The surface that the binder covered was mostly β-strand, offering backbone groups for hydrogen bonding and a run of aliphatic side chains with charged residues nearby. It belonged to a putative auto-transporter adhesin head GIN domain-containing protein from Qipengyuania flava.

The target sequence was: MGRRWRRSPLPGSARIEVTAPNVDAVTLAGSGTLGADGLNGDRTAATVAGSGRLELDRLSAGHFAATIAGSGDLVASGNARNARISIAGSGAIEARGLRLGNASLTIAGSGDARLSANGRVSANIAGSGSAEVMGTTDCQQTRTGSGRLTCSA

The starting design, a minibinder of 63 residues, was: MKYRAIIEYKGETYFLYANTAKELHEKILEFFEERGYKNVQLNLGSPRTSGDPPTYLREEVKV

Co-folded model of the target and the binder:
Amino acid sequence: MGRRWRRSPLPGSARIEVTAPNVDAVTLAGSGTLGADGLNGDRTAATVAGSGRLELDRLSAGHFAATIAGSGDLVASGNARNARISIAGSGAIEARGLRLGNASLTIAGSGDARLSANGRVSANIAGSGSAEVMGTTDCQQTRTGSGRLTCSA
Amino acid sequence: MKYRAIIEYKGETYFLYANTAKELHEKILEFFEERGYKNVQLNLGSPRTSGDPPTYLREEVKV
């Protein structure tokens, strides 16, 4: 079970691993680290509220909804047919390991997103944030401010 | 039991078992309270479940 941890334990901490029946939604509030391996369902959801780090491995979804509110980070791998991703603040999503079909992305603030998609991506960037999408050039951007969407095949 | 928690704390490993997410959450909080930590914040809340396959959750908490 410890093999899923990416680093040595922090001083003054405890590590908890839970085995649960299939879970399709997780929320991280605060500044800690939460990981989930095997989120599965027609609809799955992940929320980071605060400055913590949420790590999702082997995600499998029809529709994946991700929300980052604050300065935290979301890292995701697996697959989802459709995704809706919202970043409010300065947080980041690293999801180049998540194979997406279509994606809708909203960034309000200075946050960043890195995605992999093979269908259509629409992005609404208000502020100075940025998005990088691999796997498709079928991209559409609405921009207010200096933010940037870059798409490449 | 459907839920199992493995807690690694101060170099030791502890196992907790429960039939519900709520029961497991309470047992984890009791584990830390017995050791003098009453403000532990857990994000391993009430997962929505649909059966198989199992999901593995991991959290590092400040104590």
């Amino acid at each position: 079970m410890g093999r899923r941890w990416r680093r040595s334990p922090l001083p003054g901490s405890a590590r908890i691993e839970v085995t649960a029946p299939n879970v399709d939604a997780v929320t991280l509030a605060g500044s800690g680290t939460l990981g989930a391996d095997g989120l599965n369902g027609d609809r799955t959801a992940a929320t980071v509220a605060g400055s913590g780090r949420l790590e999702l491995d082997r995600l499998s979804a029809g529709h994946f909804a991700a929300t980052i509110a604050g300065s935290g980070d979301l890292v995701a791998s697996g697959n989802a047919r459709n995704a809706r991703i919202s970043i409010a603040g300065s947080g980041a999503i690293e999801a180049r390991g998540l194979r997406l079909g279509n994606a809708s992305l909203t960034i309000a603030g200075s946050g960043d997103a890195r995605l992999s998609a093979n269908g259509r991506v629409s992005a609404n960037i208000a502020g100075s944030g940025s998005a990088e999408v691999m796997g498709t050039t079928d991209c559409q951007q609405t921009r207010t401010g200096s933010g940037r969407l870059t798409c490449s095949a | 039991m459907k839920y199992r928690a493995i807690i690694e704390y101060k170099g030791e490993t502890y196992f907790l078992y429960a039939n519900t997410a709520k029961e497991l959450h309470e047992k984890i909080l009791e584990f830390f309270e017995e050791r003098g930590y009453k403000n532990v914040q857990l994000n391993l809340g009430s997962p929505r479940t649909s059966g198989d396959p199992p999901t593995y959750l991991r959290e590092e908490v400040k104590v």

All structures and outcomes here were computed, with a model's rating of each interface standing in for a laboratory measurement.

In the starting complex, the binder's first strand paired with target R15, E17 and T19, and its third with target N22 and D24. Its fourth strand ran along target A14 to A20 and also bonded to target G35 and D37, while its helix covered target A14, I16 and V18. Each candidate was made from the baseline, the best design up to that point, and every mutation was in the binder.

The first candidate combined F32Y, L42I and T55A. Binder F32 rested on target A14 and I16, and binder L42 grazed that isoleucine. Binder T55, in the fourth strand, paired with target A20 and hydrogen-bonded to the backbone of target V23 and G38. For this variant, the predicted affinity declined sharply, and the starting design remained the baseline. The model could not place the binder with confidence. Losing the threonine hydroxyl was a plausible cause, though either accompanying mutation could have contributed.

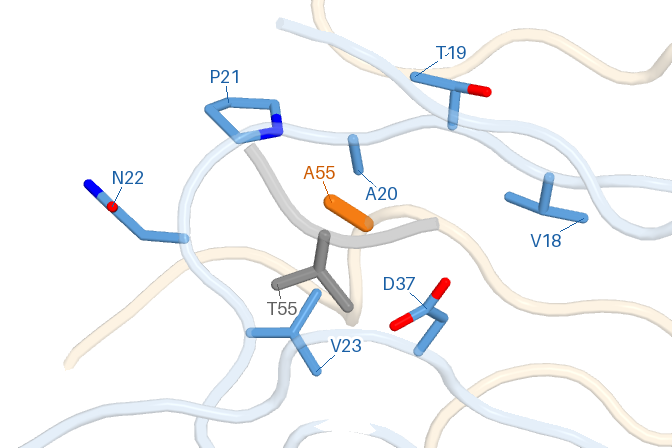
T55A is shown with target A20, N22, V23 and D37, with the old side chain gray, the new one orange and the target's residues blue. Throughout, dashed lines are the polar contacts of just the one model drawn; some don't hold up in repeat predictions, and the text doesn't count them.

The next mutation, P47I, replaced a third-strand proline that lay against target V23. Relative to the baseline, it did not appreciably alter the predicted association with the target, and it was not kept. Isoleucine also touched V23, and new backbone hydrogen bonds joined binder S46 to target T27 and binder R48 to target A25. Isoleucine generally suits a strand better than proline does, but the longer pairing brought no clear advantage here.

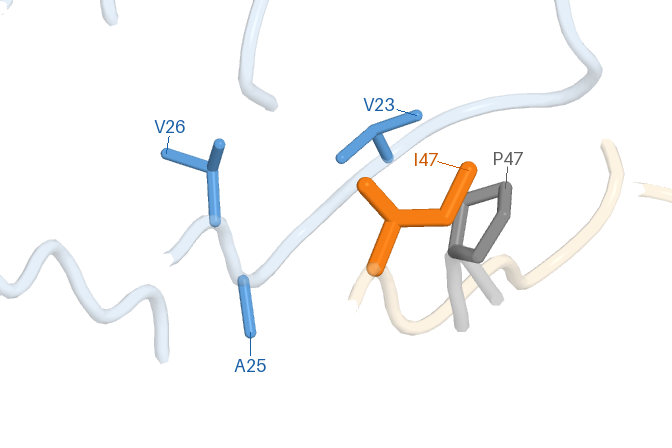
P47I is shown beside target V23, A25 and V26.

F32R put arginine at the helix position that covered target A14 and I16. Introduced into the baseline, it produced a large loss in predicted binding and was discarded. No reliable arrangement of the complex emerged. Alanine and isoleucine side chains offer nothing to compensate a charge drawn out of water, so this patch probably needed a nonpolar partner.

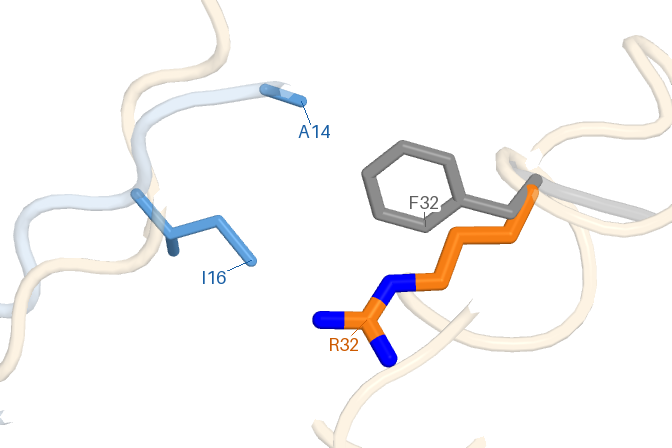
F32R, laid onto the earlier design's pose, is shown with target A14 and I16.

Another candidate joined P47I to H25R and Y56H. Binder H25, in the helix, had no stable contact, and binder P47 touched target V23. Binder Y56, in the fourth strand, lay on target T19 and paired with the backbone of target D37. For this variant, the computed affinity improved, and it became the baseline.

Binder H56 kept the tyrosine's contacts and added a hydrogen bond to target T19, as the ring nitrogens of histidine allow. Binder I47 touched target V23, and binder R25 stayed off the interface. Elsewhere, binder R4 gained a hydrogen bond to target T19 and binder S46 paired with target T27, while some contacts lapsed, including the bond from binder N43 to target A29. The polar contacts around T19 may have helped, but the gain could not be assigned to one mutation.

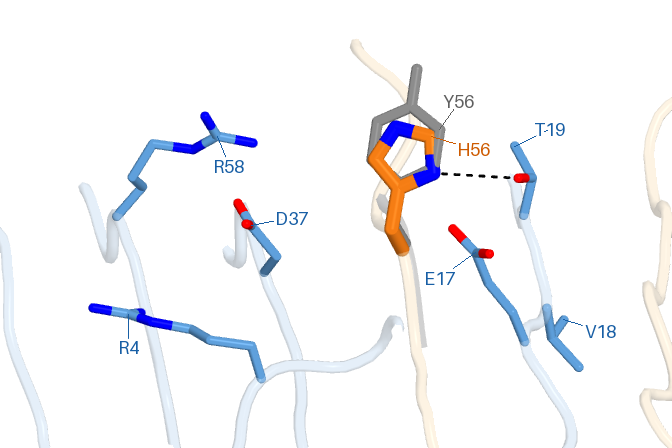
Y56H is shown among target residues including E17, T19 and D37.

R4I, I6L and K62A were then tried together. In the first strand, binder R4 bonded to target T19 through both backbone and side chain, and binder I6 paired with target E17. Binder K62 only brushed target G12 and S13. Relative to the baseline, these mutations greatly weakened the modelled association and were dropped. The backbone pairing survived, but isoleucine could not supply the side-chain bond to T19, and binder E8 now lay near the like charge of target E17. Either change might have contributed.

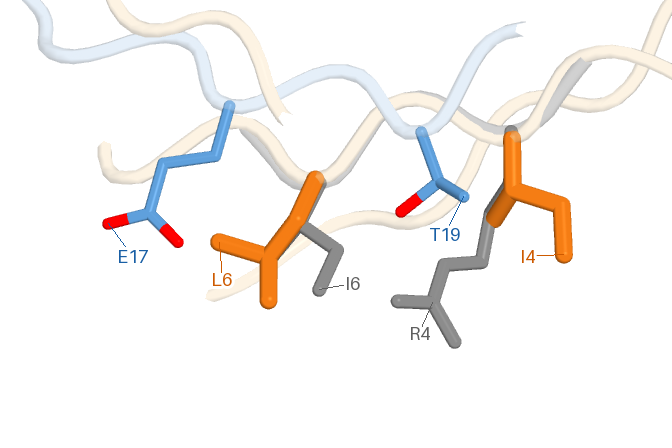
R4I and I6L are shown opposite target E17 and T19.

The following candidate carried I6H, Y9T and the reversion H56Y. Binder I6 paired with target E17, binder Y9 lay on target A14, and binder H56 bonded to target T19 and D37. Introduced into the baseline, the set produced no net change in predicted binding and was not adopted. Binder H6 kept the pairing, while binder T9 still touched A14 and added a hydrogen bond to the backbone of target S13. The side-chain bonds to T19 from binder positions 4 and 56 disappeared. Gains and losses may have cancelled, or these bonds may have counted for little.

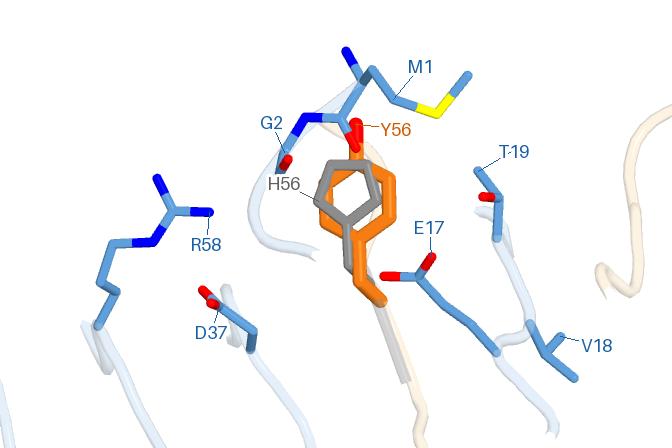
H56Y is shown with target residues including E17, T19 and D37.

Y3K, L24V and E59R altered separate parts of the fold. Binder Y3 covered target A20 and P21, binder L24 reached from the helix to target V18, and binder E59 paired with target I16. For this variant, the predicted affinity fell steeply, and the baseline stood. The binder's position became uncertain. Replacing a ring with lysine and shortening the leucine could both have loosened nonpolar packing, but their effects could not be separated from the charge reversal.

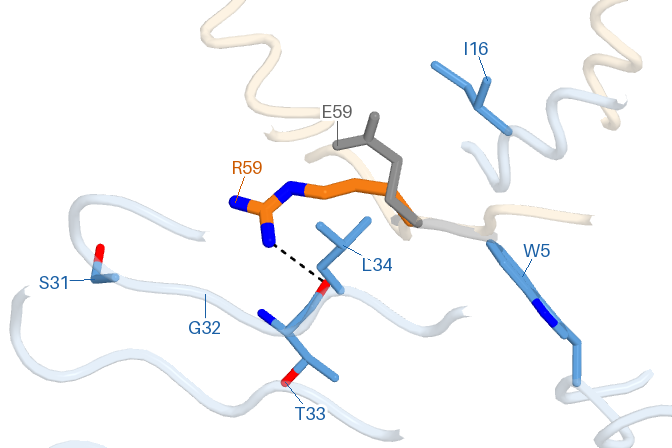
E59R is shown near target W5, I16 and S31 to L34.

R48S shortened a third-strand arginine that lay along target D24 and A25, paired with their backbones and formed a salt bridge with D24. Relative to the baseline, it weakened the predicted association and was rejected. Serine kept the backbone bond to D24 and also hydrogen-bonded to it through the side chain, but the salt bridge and the A25 contacts were gone. A small hydroxyl group apparently could not replace arginine's charge and reach.

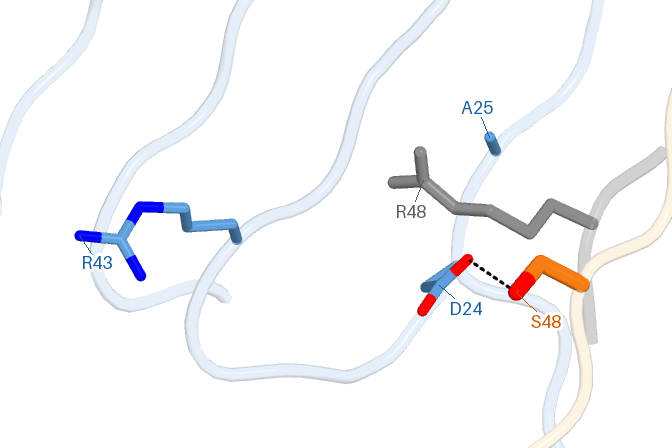
R48S is shown with target D24, A25 and R43.

G51V added a branched side chain where the binder's third strand paired with target N22. Introduced into the baseline, it produced a large loss in computed binding and was set aside. There was no dependable complex to inspect. Glycine fits tight spaces and adopts backbone angles that valine resists, and either property might have been needed here.

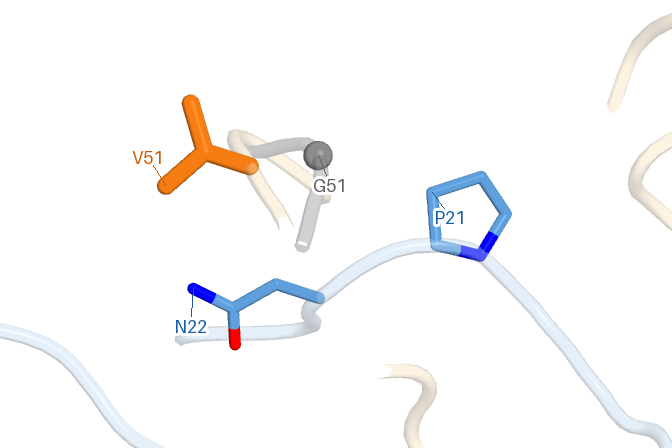
G51V is shown next to target P21 and N22.

Y3R, N43D and R58E each changed a charge. Binder Y3 covered target A20 and P21, and the binder's loop residue N43 touched target L28 and L34. Binder R58 lay against target W5, paired with target G35 and formed salt bridges with target E55 and D57. For this variant, the expected affinity declined severely, leaving the baseline unchanged. The model found no convincing placement. Glutamate at position 58 would have faced acidic partners, making repulsion a reasonable explanation, although the ring at position 3 had also been lost again.

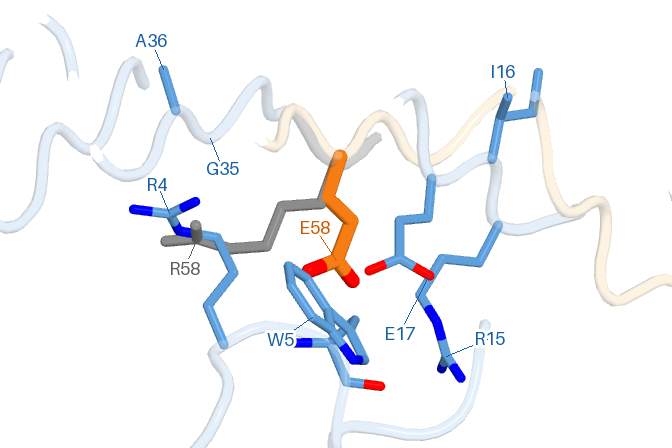
R58E is shown among target residues including R4, W5, E17 and G35.

I6E, I28W and T55I came next. Binder I6 paired with target E17, binder I28 in the helix touched target I16, and binder T55 bonded to the backbone of target A20, V23 and G38. Relative to the baseline, the combination greatly weakened the predicted association and was discarded. The complex could not be modelled with confidence. Each mutation had a possible cost: an acid beside E17, a bulky ring against I16, or a missing hydroxyl.

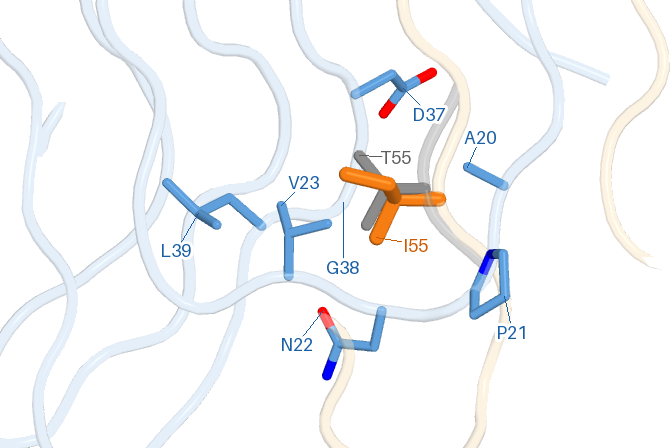
T55I is shown with target A20 to V23 and D37 to L39.

T55I was then tested alone, changing only the threonine that nestled against target V23 and G38. Introduced into the baseline, it produced a large loss in predicted binding and was not retained. Again the binder had no trustworthy position, so this mutation sufficed to disrupt the model, and the effects of I6E and I28W remained unknown. Isoleucine keeps threonine's branching but is larger and cannot hydrogen-bond through its side chain. A need for the hydroxyl would fit both this result and the earlier candidate containing T55A.

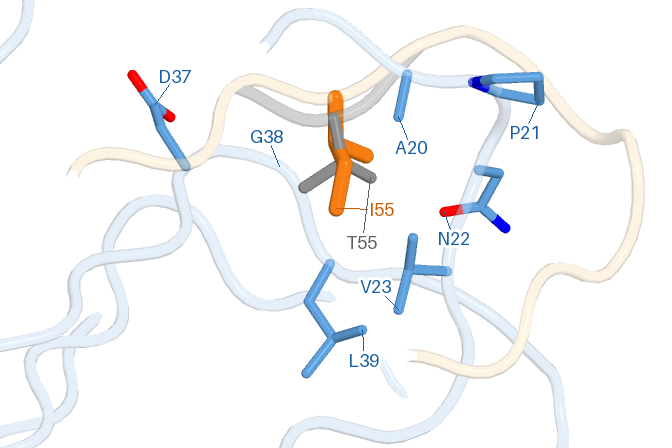
T55I is shown on its own, with target residues including A20, V23 and G38.

R4F, L42Y and S50Y all introduced aromatic rings. Binder R4 bonded to target T19, binder L42 grazed target I16, and binder S50 hydrogen-bonded to both the backbone and the side chain of target N22. For this variant, the modelled affinity dropped sharply, and the baseline was kept. No credible binding arrangement was found. Tyrosine probably could not reproduce serine's close bonds to N22, but the other rings may have been just as disruptive.

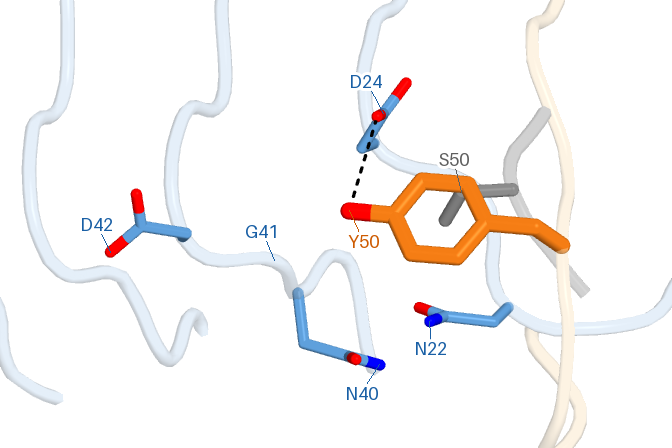
S50Y is shown near target N22, D24 and N40 to D42.

Y9F removed the hydroxyl from the first-strand ring that lay on target A14. Relative to the baseline, it strengthened the predicted association, and the candidate became the new baseline. Phenylalanine kept the A14 contact and also lay against target S13. Because the mutation stood alone, the gain belonged to it, perhaps because a wholly nonpolar ring settled more easily against these small residues.

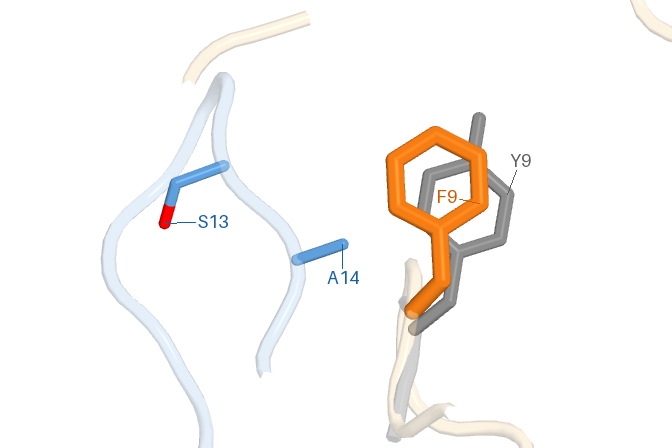
Y9F is shown against target S13 and A14.

The next candidate combined I47L, R48S and V61I. Binder I47 touched target V23, binder R48 engaged target D24 and A25, and binder V61 paired with target A14 while touching it and target I16. Introduced into the baseline, these mutations produced a loss in computed binding and were dropped. Binder I61 preserved the valine's contacts, but binder L47 scarcely reached V23, and binder S46 no longer paired with target T27. Serine at position 48 again gave up the salt bridge and the A25 contacts, which, given its earlier result, might have been explanation enough.

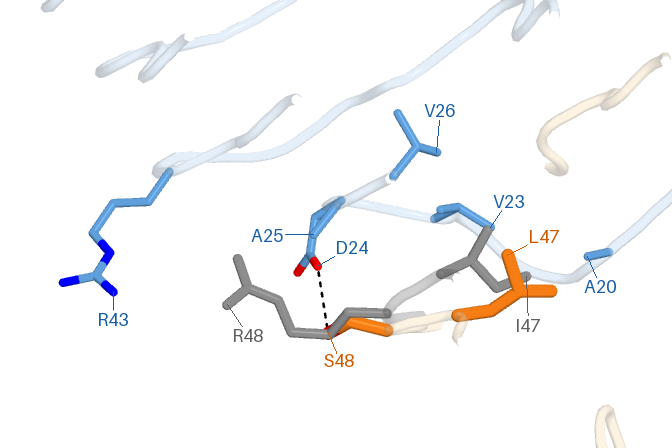
R48S and I47L are shown with target residues including V23 to V26 and R43.

Y3W, I7L and L24T followed. Binder Y3 covered target A20 and P21, binder I7 made only glancing contact with target A14 to I16, and binder L24 touched target V18. For this variant, the predicted affinity declined greatly, and the baseline held. Binder W3 kept the tyrosine's contacts and extended to V18, which binder T24 also touched, while binder L7 remained peripheral. However, binder F32 lost target I16 and binder L57 lost target V18, suggesting that the altered shapes had disturbed the neighbouring nonpolar packing.

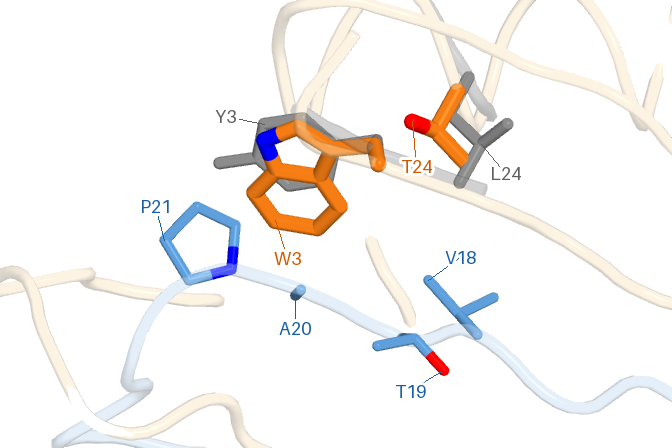
Y3W and L24T are shown with target V18 to P21.

E34R, in the helix, was combined with N39F and Q41K, in a loop. None of the original residues made lasting contact with the target. Relative to the baseline, these mutations strengthened the modelled association, and all were carried forward. The new side chains also stayed off the interface, yet binder N43 gained hydrogen bonds to the backbone of target A29 and G32, and binder G45 paired with target T27. Packing of binder T49 on target N22 and of binder T55 on target G38 was lost. An indirect effect on the loop's shape was possible, but direct contacts did not explain the gain.

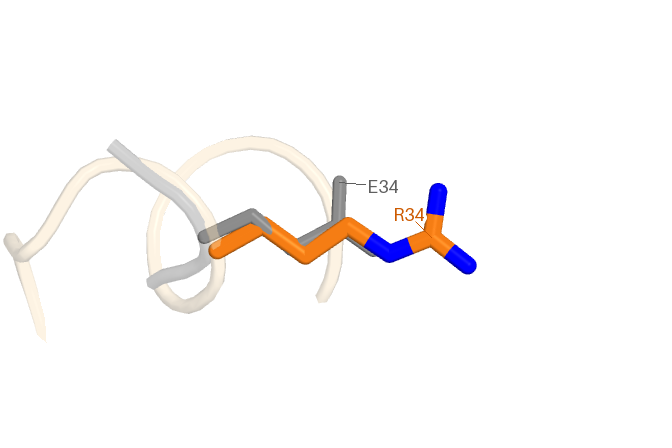
E34R is shown with no target residue close enough to be drawn.

Y3F, S46A and E60D each trimmed a side chain. Binder Y3 covered target A20 and P21, and binder S46 bonded to target T27 through backbone and side chain. Binder E60 formed a salt bridge with target R7, touched target P9 and hydrogen-bonded to target L10 and S13. Introduced into the baseline, the set produced no net change in predicted binding and was not adopted. Binder F3 kept the ring contacts and binder A46 kept the backbone bond, while binder D60 traded the glutamate's partners for a salt bridge with target R15. The hydroxyls seemed dispensable, and one arginine may have substituted for another.

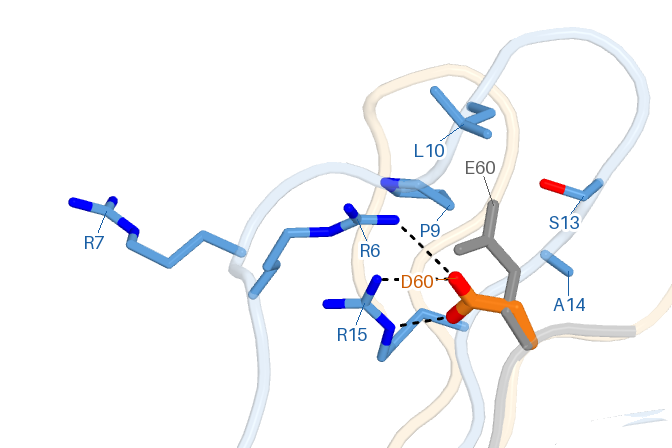
E60D is shown among target residues including R7, L10, S13 and R15.

The best design overall therefore carried Y9F, H25R, E34R, N39F, Q41K, P47I and Y56H, and it was predicted to bind far better than the starting design.

Its sequence was: MKYRAIIEFKGETYFLYANTAKELREKILEFFERRGYKFVKLNLGSIRTSGDPPTHLREEVKV

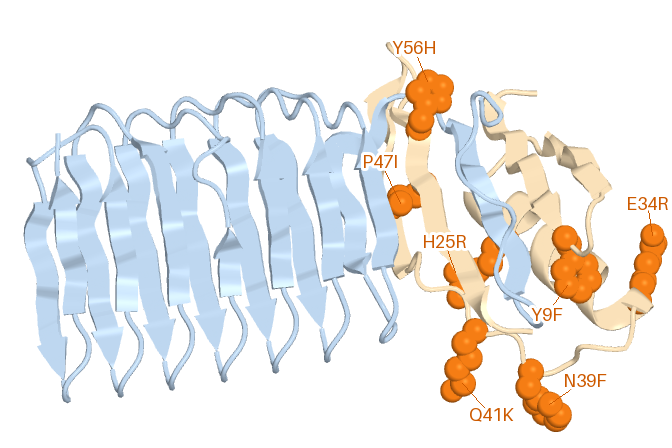
The whole final complex is shown with the target pale blue, the binder pale orange and the side chains that differ from the start as orange spheres.

The predictions favored a binder that paired its first, third and fourth strands with the target's backbone and covered the adjoining aliphatic side chains. That cover came from phenylalanines at binder positions 9 and 32 near target A14, aliphatic residues at binder positions 24, 28, 57 and 61 around target I16 and V18, and tyrosine or phenylalanine at binder position 3 over target A20 and P21. Single mutations gave the clearest support to binder F9 and F32, along with threonine at 55 for bonding to the target's backbone, glycine at 51 beside target N22, and arginine at 48 opposite target D24. Evidence from combined mutations was weaker, but was consistent with keeping binder R4 at target T19, binder S50 at target N22, binder R58 near target E55 and D57, and an acid at binder position 60 near the target's arginines.

The predictions argued most directly against a positive charge at binder position 32, a short neutral residue at 48, a branched side chain at 51 and a nonpolar replacement for the threonine at 55.